The target is a probable ribose-5-phosphate isomerase B from Mycoplasmatota, a member of an enzyme family that interconverts ribose 5-phosphate and ribulose 5-phosphate.

Target sequence: MSFNIFIASDHTGLTLKKIISEHLKTKQFNVVDLGPNYFDANDDYPDFAFLVADKVKKNSDKDLGILICGTGVGVCMAANKVKGVLAALVVSEKTAALARQHDNANVLCLSSRFVTDSENIKIVDDFLKANFEGGRHQRRIDKIIRYEKETE

The starting design is a 73-residue minibinder: MTELEKYQEELEIVNKIIKVILQVTIDIKDYGVPNGIYTEEQAADLRMYYLKKYYVYAARREELEALIKEAKQ

Folding the sequences together gives this model.
Amino acid sequence: MSFNIFIASDHTGLTLKKIISEHLKTKQFNVVDLGPNYFDANDDYPDFAFLVADKVKKNSDKDLGILICGTGVGVCMAANKVKGVLAALVVSEKTAALARQHDNANVLCLSSRFVTDSENIKIVDDFLKANFEGGRHQRRIDKIIRYEKETE
Amino acid sequence: MTELEKYQEELEIVNKIIKVILQVTIDIKDYGVPNGIYTEEQAADLRMYYLKKYYVYAARREELEALIKEAKQ
């Protein structure tokens, strides 16, 4: 059964979002672009972060998200407020696979301003190739899951 | 992965990036301005931004082509 990759950005990530979408489509991934379609300097990154996060949480074991803003920090903070979402800010190819392998991240957050489009594509590829390793990493993730359940 | 294979993979990515930059520039002119999404001044600023980005990747493309030629010796 296939899974979905939901992608969105604020205005700073418009081009990178399109590049990633085209790249992943050529690799036969099912990519769902949640916007924006045009540049609007006044848009707000949390709106797009919540669109992606809400989709991902509905099938969090299989579906993945990609979010882009200038630094990646804002979309990561916003996405992590959504229960069932584990968003990871990745700004280096060196940690891309580890975000999946060790932390079971289901939303990848990227910087449009401080990471080249070429390196962001490599980050996406490495993230998607990786699988969560379980074991001791699950114990740590279970602490986060438990905390979410015990708080509103 | 060999150095040649790494250069070839990056070249493919760079070509995709250039294609998207060119299409976005076309969309600004053919869609954004006529439909009131951008003013002429905003479109000129965006065009300048994308032109700079284009040249960065066009230069990288030429560099990769040279590296690939060198690696095939």

The site on the target comprises helical residues T15, K18, I19, E22 and H23, a second helical stretch with D117, S118, I121, K122 and D125, and loop residues Y38, F39 and T116. The binder meets it with two helices and their connecting loop. Both chains have a tyrosine at position 38.

Structures and outcomes alike are computed rather than measured, and reflect how a prediction model rates each variant's interface. Each round makes one substitution in the working design, the best binder variant so far, and is compared with it.

## Round 1: K16R

K16R ranks lower than the starting design and is not kept. In binder helix 1, K16 hydrogen-bonds to target H23 and T26, whereas the arginine variant cannot be placed reliably on the target. Since the positive charge is preserved, the larger end group of arginine may be the difficulty.

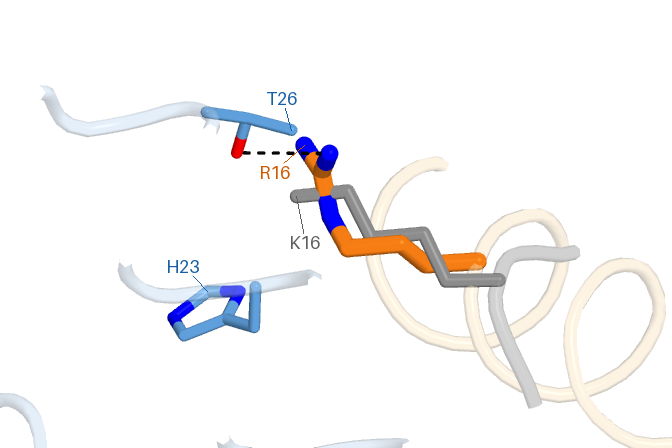
K16R is shown with target H23 and T26, with the old side chain in gray, the new one in orange and target residues in blue. The close-ups each come from a single predicted structure, whose polar contacts are dashed; only those that persist from model to model count as bonds in the text.

## Round 2: Y38R

With Y38R in its loop, the binder is predicted to bind worse. Binder Y38 lies against target F39 and hydrogen-bonds to that residue's backbone. The variant's position is uncertain, but arginine is plausibly a poor substitute for an aromatic ring with a precisely held hydroxyl. Tyrosine stays.

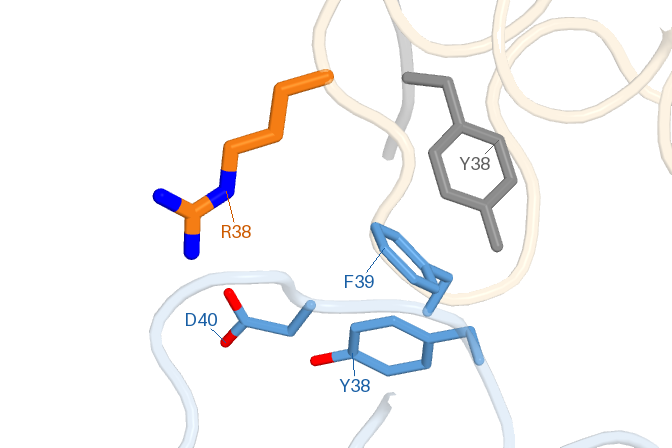
Binder Y38R, laid onto the earlier design's pose, appears with target Y38, F39 and D40.

## Round 3: Y38F

Y38F, which removes only the hydroxyl of the same binder residue, ranks worse and is set aside. No dependable binding arrangement emerges. Phenylalanine could still rest against target F39, but its side chain cannot hydrogen-bond to the backbone, which suggests that the ring alone is insufficient.

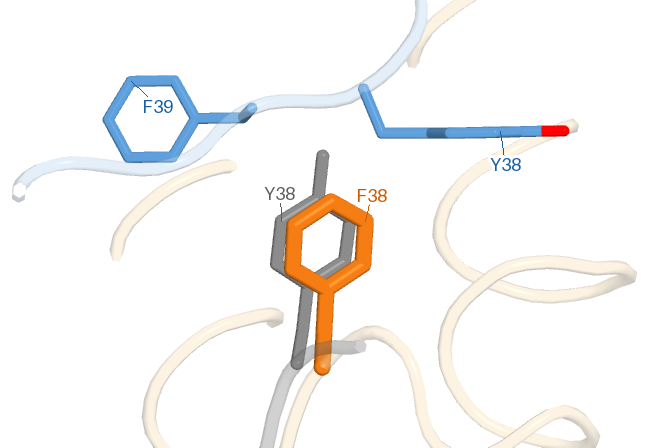
Binder Y38F is shown beside target Y38 and F39.

## Round 4: I37A

The neighboring loop substitution I37A ranks lower, so the starting design remains in place. Binder I37 sits against target Y38, and the alanine variant has no well-defined placement. A methyl group probably offers too little nonpolar surface to the target's ring.

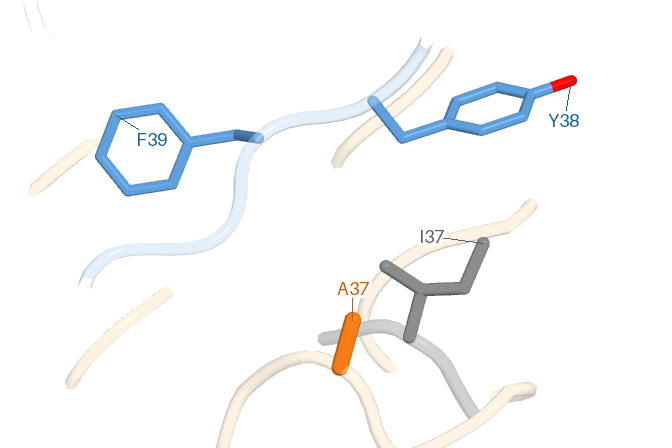
The view of I37A includes target Y38 and F39.

## Round 5: E10D

E10D, in helix 1, ranks higher and becomes the working design. Binder E10 only grazes target K122, while D10 forms a salt bridge with it. The shorter side chain seems to hold the same charge in a more useful position. Binder E9 also comes close to the like-charged target D125, a potentially repulsive pairing that does not cancel the gain.

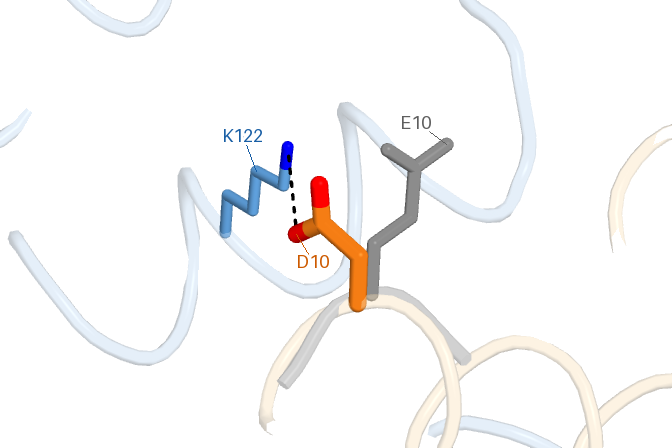
E10D is drawn next to target K122.

## Round 6: Y38A

Y38A is predicted to bind worse than the new working design and is dropped. Alanine makes no consistent contact with the target, giving up both the packing and the backbone hydrogen bond at target F39. Elsewhere, binder I13 loses its contact with target S118. Together, the three replacements of binder Y38 suggest that both its ring and its hydroxyl contribute.

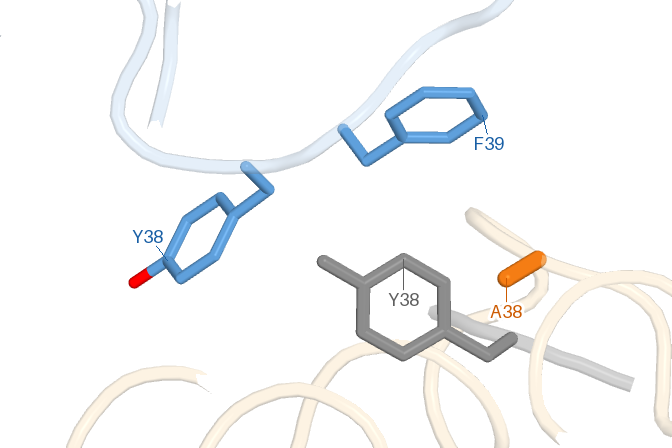
Target Y38 and F39 accompany binder Y38A in this close-up.

## Round 7: I17W

The helix 1 substitution I17W ranks far lower. Binder I17 nestles against target I19, D117 and S118, spanning both helical parts of the site. With tryptophan, the complex is too uncertain to interpret. The bulky indole likely does not fit the space occupied by isoleucine, which is retained.

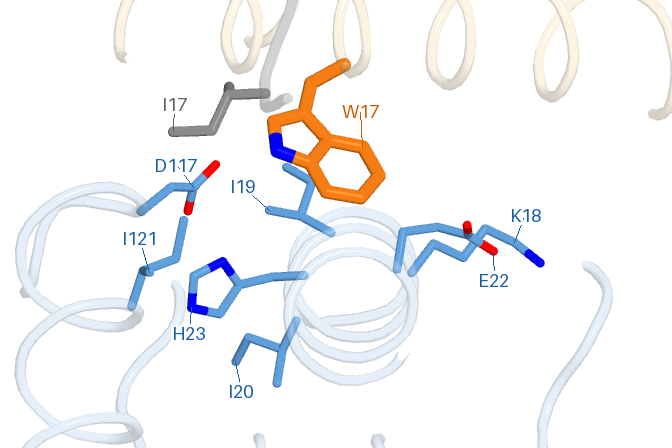
I17W is shown among target residues including I19, E22, H23, D117 and I121.

## Round 8: K16Y

With K16Y, the design ranks far worse, and the substitution is discarded. In the working design, binder K16 hydrogen-bonds to target H23 and T26 and also leans on H23. The tyrosine variant yields no trustworthy contacts to compare. As with arginine, a large, flat group may be hard to accommodate here.

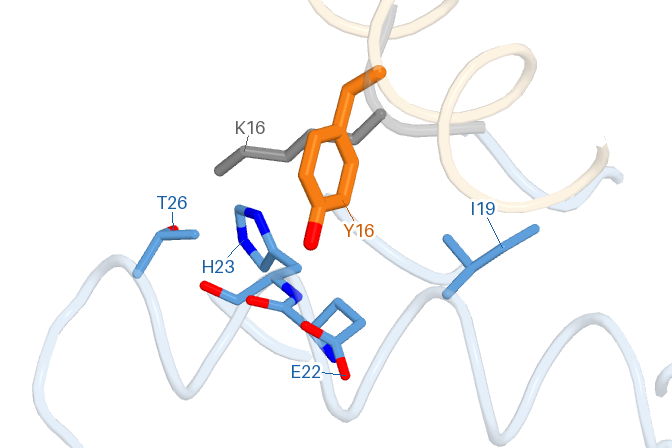
K16Y appears with target I19, E22, H23 and T26.

## Round 9: Y57W

In helix 2, Y57W ranks lower. Binder Y57 hydrogen-bonds to the backbone of target D117, and tryptophan replaces that bond with packing against target D117 and S118. A larger ring apparently does not compensate for the hydroxyl at this polar patch, so tyrosine is kept.

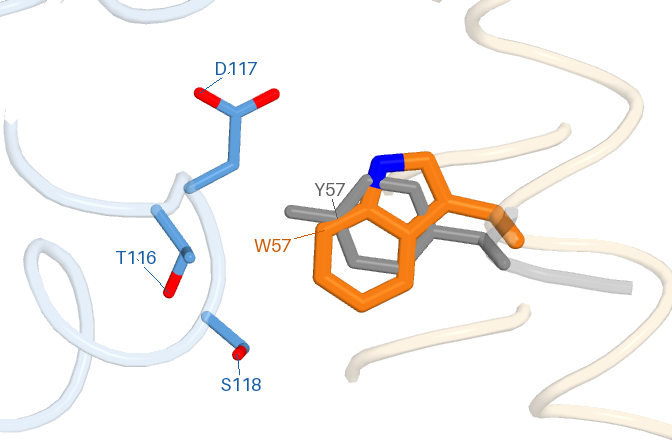
Y57W is drawn alongside target T116, D117 and S118.

## Round 10: Y57K

Y57K is predicted to bind far worse and is not carried forward. Although lysine could in principle pair with target D117, the variant finds no convincing position on the target. A flexible amine probably cannot reproduce the backbone hydrogen bond that tyrosine makes from a rigid ring.

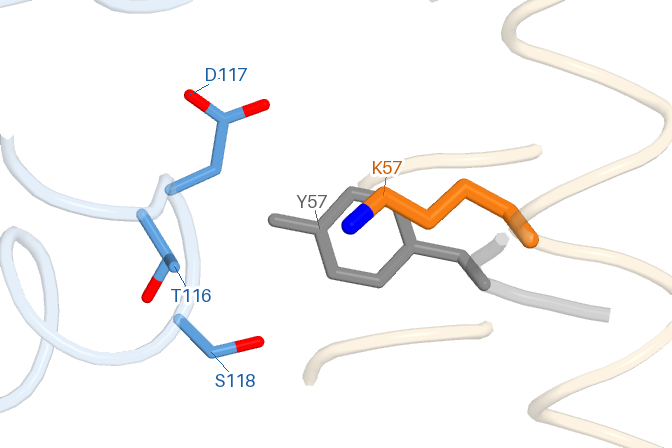
The close-up of Y57K includes target T116, D117 and S118.

## Round 11: V20R

V20R ranks far lower, leaving the working design unchanged. From helix 1, binder V20 presses against target K18 and I19. The arginine variant's binding geometry is unresolved. A long, positive side chain may crowd this close contact and repel target K18.

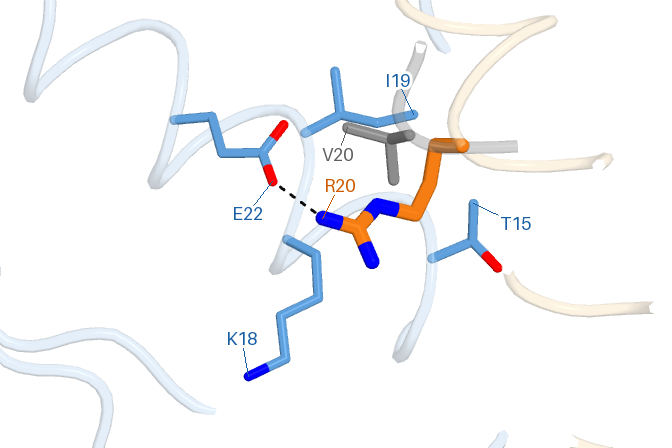
V20R is shown with target T15, K18, I19 and E22.

## Round 12: K16V

K16V ranks far higher and joins E10D in the working design. The lysine's hydrogen bonds to target H23 and T26 give way to valine packing against target E22 and H23, while binder L46 loses its contact with target F39. Given the arginine and tyrosine results, position 16 appears to suit a compact nonpolar side chain. Hydrogen bonds from a flexible lysine can be worth little, because they compete with water and restrict its motion.

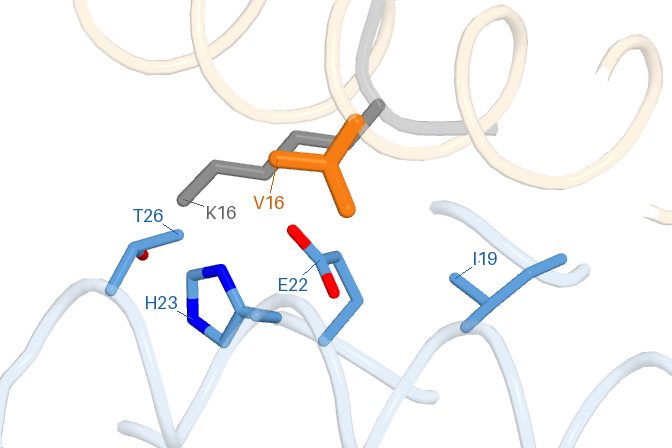
Target I19, E22, H23 and T26 are drawn around K16V.

## Round 13: K53N

The K53N variant ranks worse. In helix 2, binder K53 forms a salt bridge with target D117, whereas asparagine has no lasting contact with the target. Being shorter and neutral, it presumably lacks both the reach and the charge for this pairing. Lysine stays.

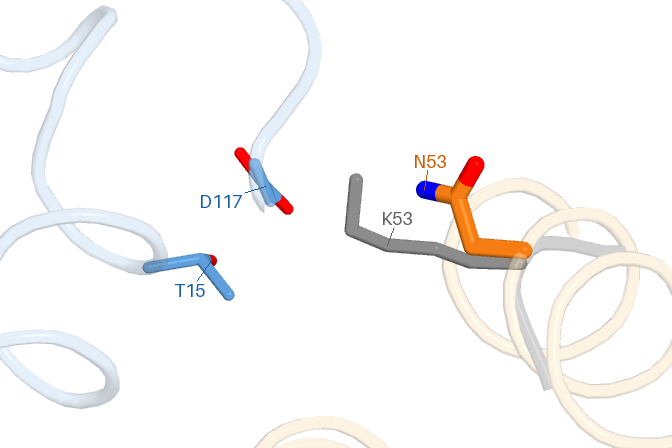
K53N appears beside target T15 and D117.

## Round 14: D10H

With D10H, the binder is predicted to bind far worse. The salt bridge from binder D10 to target K122 disappears, and histidine merely brushes target S118. This agrees with round 5 in suggesting that position 10 needs a well-placed negative charge, and aspartate is retained.

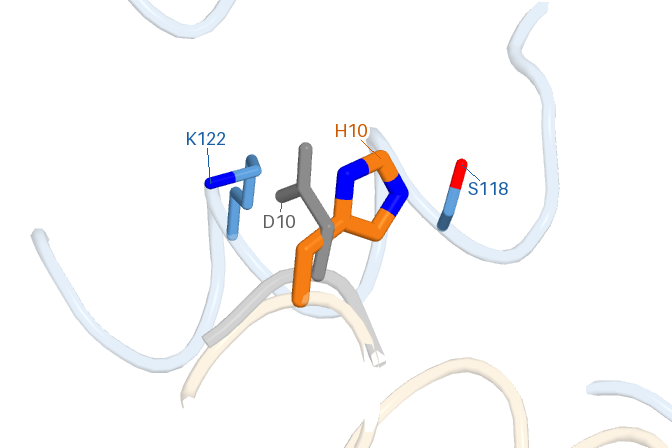
D10H is shown with target S118 and K122.

## Round 15: V20S

V20S ranks far worse and is set aside. Binder V20 now contacts target K18, I19 and E22, but the serine variant cannot be positioned with any certainty. Since both a small polar residue and a large charged one fare poorly, the likely requirement is a compact nonpolar surface against target I19 and the hydrocarbon portions of its charged neighbors.

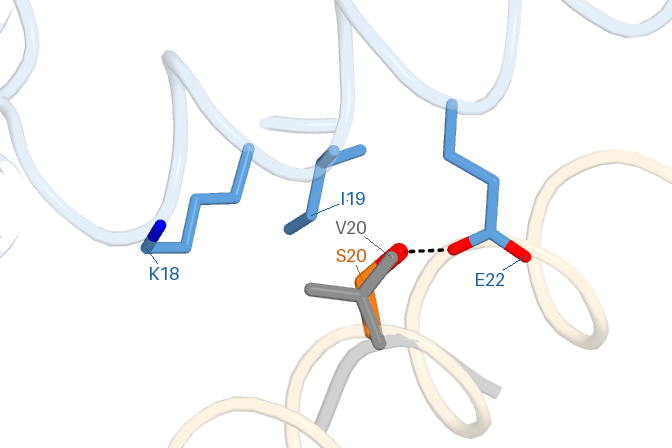
The view of V20S includes target K18, I19 and E22.

## Round 16: I13Y

In helix 1, I13Y ranks far lower. Binder I13 is tucked against target S118, I121 and K122, and no reliable complex is predicted with tyrosine. As at position 17, an aromatic ring may be too large for a space that accepts a branched aliphatic side chain. Isoleucine remains.

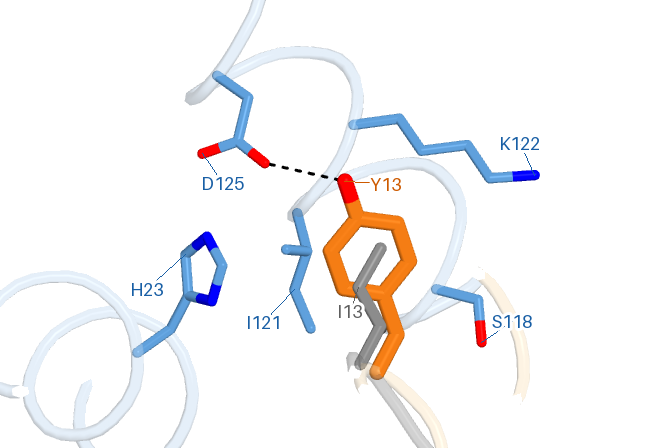
I13Y is drawn among target H23, S118, I121, K122 and D125.

## Round 17: K19M

K19M is predicted to bind worse and is not kept. Binder K19, in helix 1, both lies against target E22 and forms a salt bridge with it. Methionine preserves the packing but has no charge, which points to the salt bridge as the useful part of the contact.

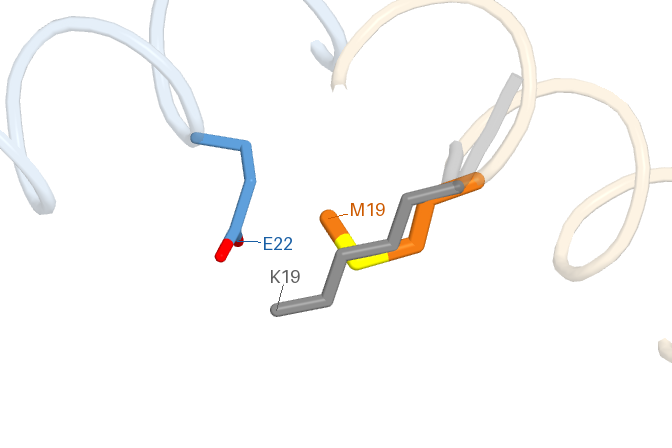
K19M appears next to target E22.

## Round 18: Y50E

Y50E, in helix 2, ranks far better and enters the working design. Like tyrosine, glutamate hydrogen-bonds to target T15 and rests against it, so the local contacts do not explain the gain. Elsewhere, binder L46 regains its contact with target F39, and binder Y57 adds packing against target D117. The smaller side chain may let helix 2 settle more closely on the target.

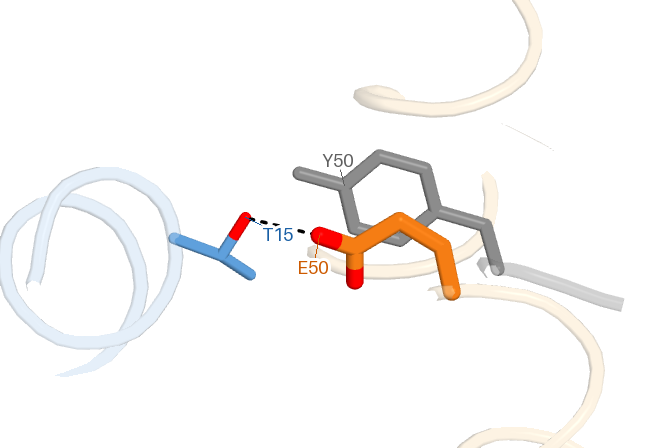
Y50E is shown beside target T15.

## Round 19: D27E

D27E ranks about level with the working design and is not adopted. Binder D27, in helix 1, has no persistent target contact, while the longer glutamate reaches target K18 to form a salt bridge. The new contact brings no evident benefit, perhaps because the costs of shedding water and ordering two flexible side chains offset it.

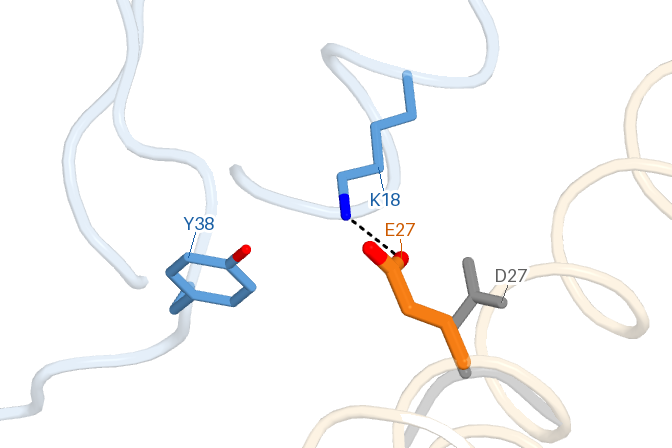
D27E is drawn with target K18 and Y38.

## The final design

The best design is that of round 18, which carries E10D+K16V+Y50E. It ranks far higher than the starting design, and its interface is predicted with confidence.

Final sequence: MTELEKYQEDLEIVNVIIKVILQVTIDIKDYGVPNGIYTEEQAADLRMYELKKYYVYAARREELEALIKEAKQ

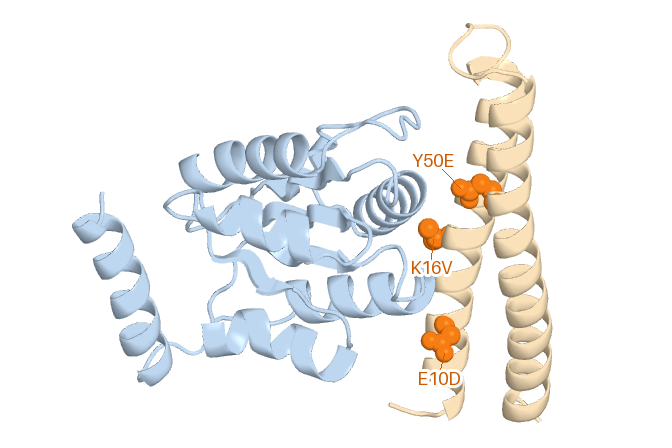
The whole final complex is shown with the target in pale blue, the binder in pale orange and the side chains of E10D+K16V+Y50E as orange spheres.

## What the target wants from a binder

The predictions favor a row of compact, branched nonpolar side chains on binder helix 1. I13, V16, I17 and V20 together cover the target surface around I19, E22, H23, S118 and I121. Around this row, they favor complementary charges: binder D10 with target K122, binder K19 with target E22, and binder K53 with target D117. Length matters as well as charge, since aspartate outranks glutamate at position 10.

In the binder loop, the preferred residues are isoleucine at 37, against target Y38, and tyrosine at 38, which hydrogen-bonds to the backbone of target F39. On helix 2, tyrosine at 57 similarly reaches the backbone of target D117 and S118, while glutamate is preferred to tyrosine at 50, opposite target T15.

The predictions disfavor bulky side chains at binder positions 13, 16 and 17, polar or charged ones at 20, trimming position 37, replacing the tyrosines at 38 and 57, and removing any of the three salt bridges. An extra polar contact is not automatically helpful: a salt bridge from position 27 leaves the ranking about the same, and valine packing at 16 is predicted to bind far better than the hydrogen bonds of lysine.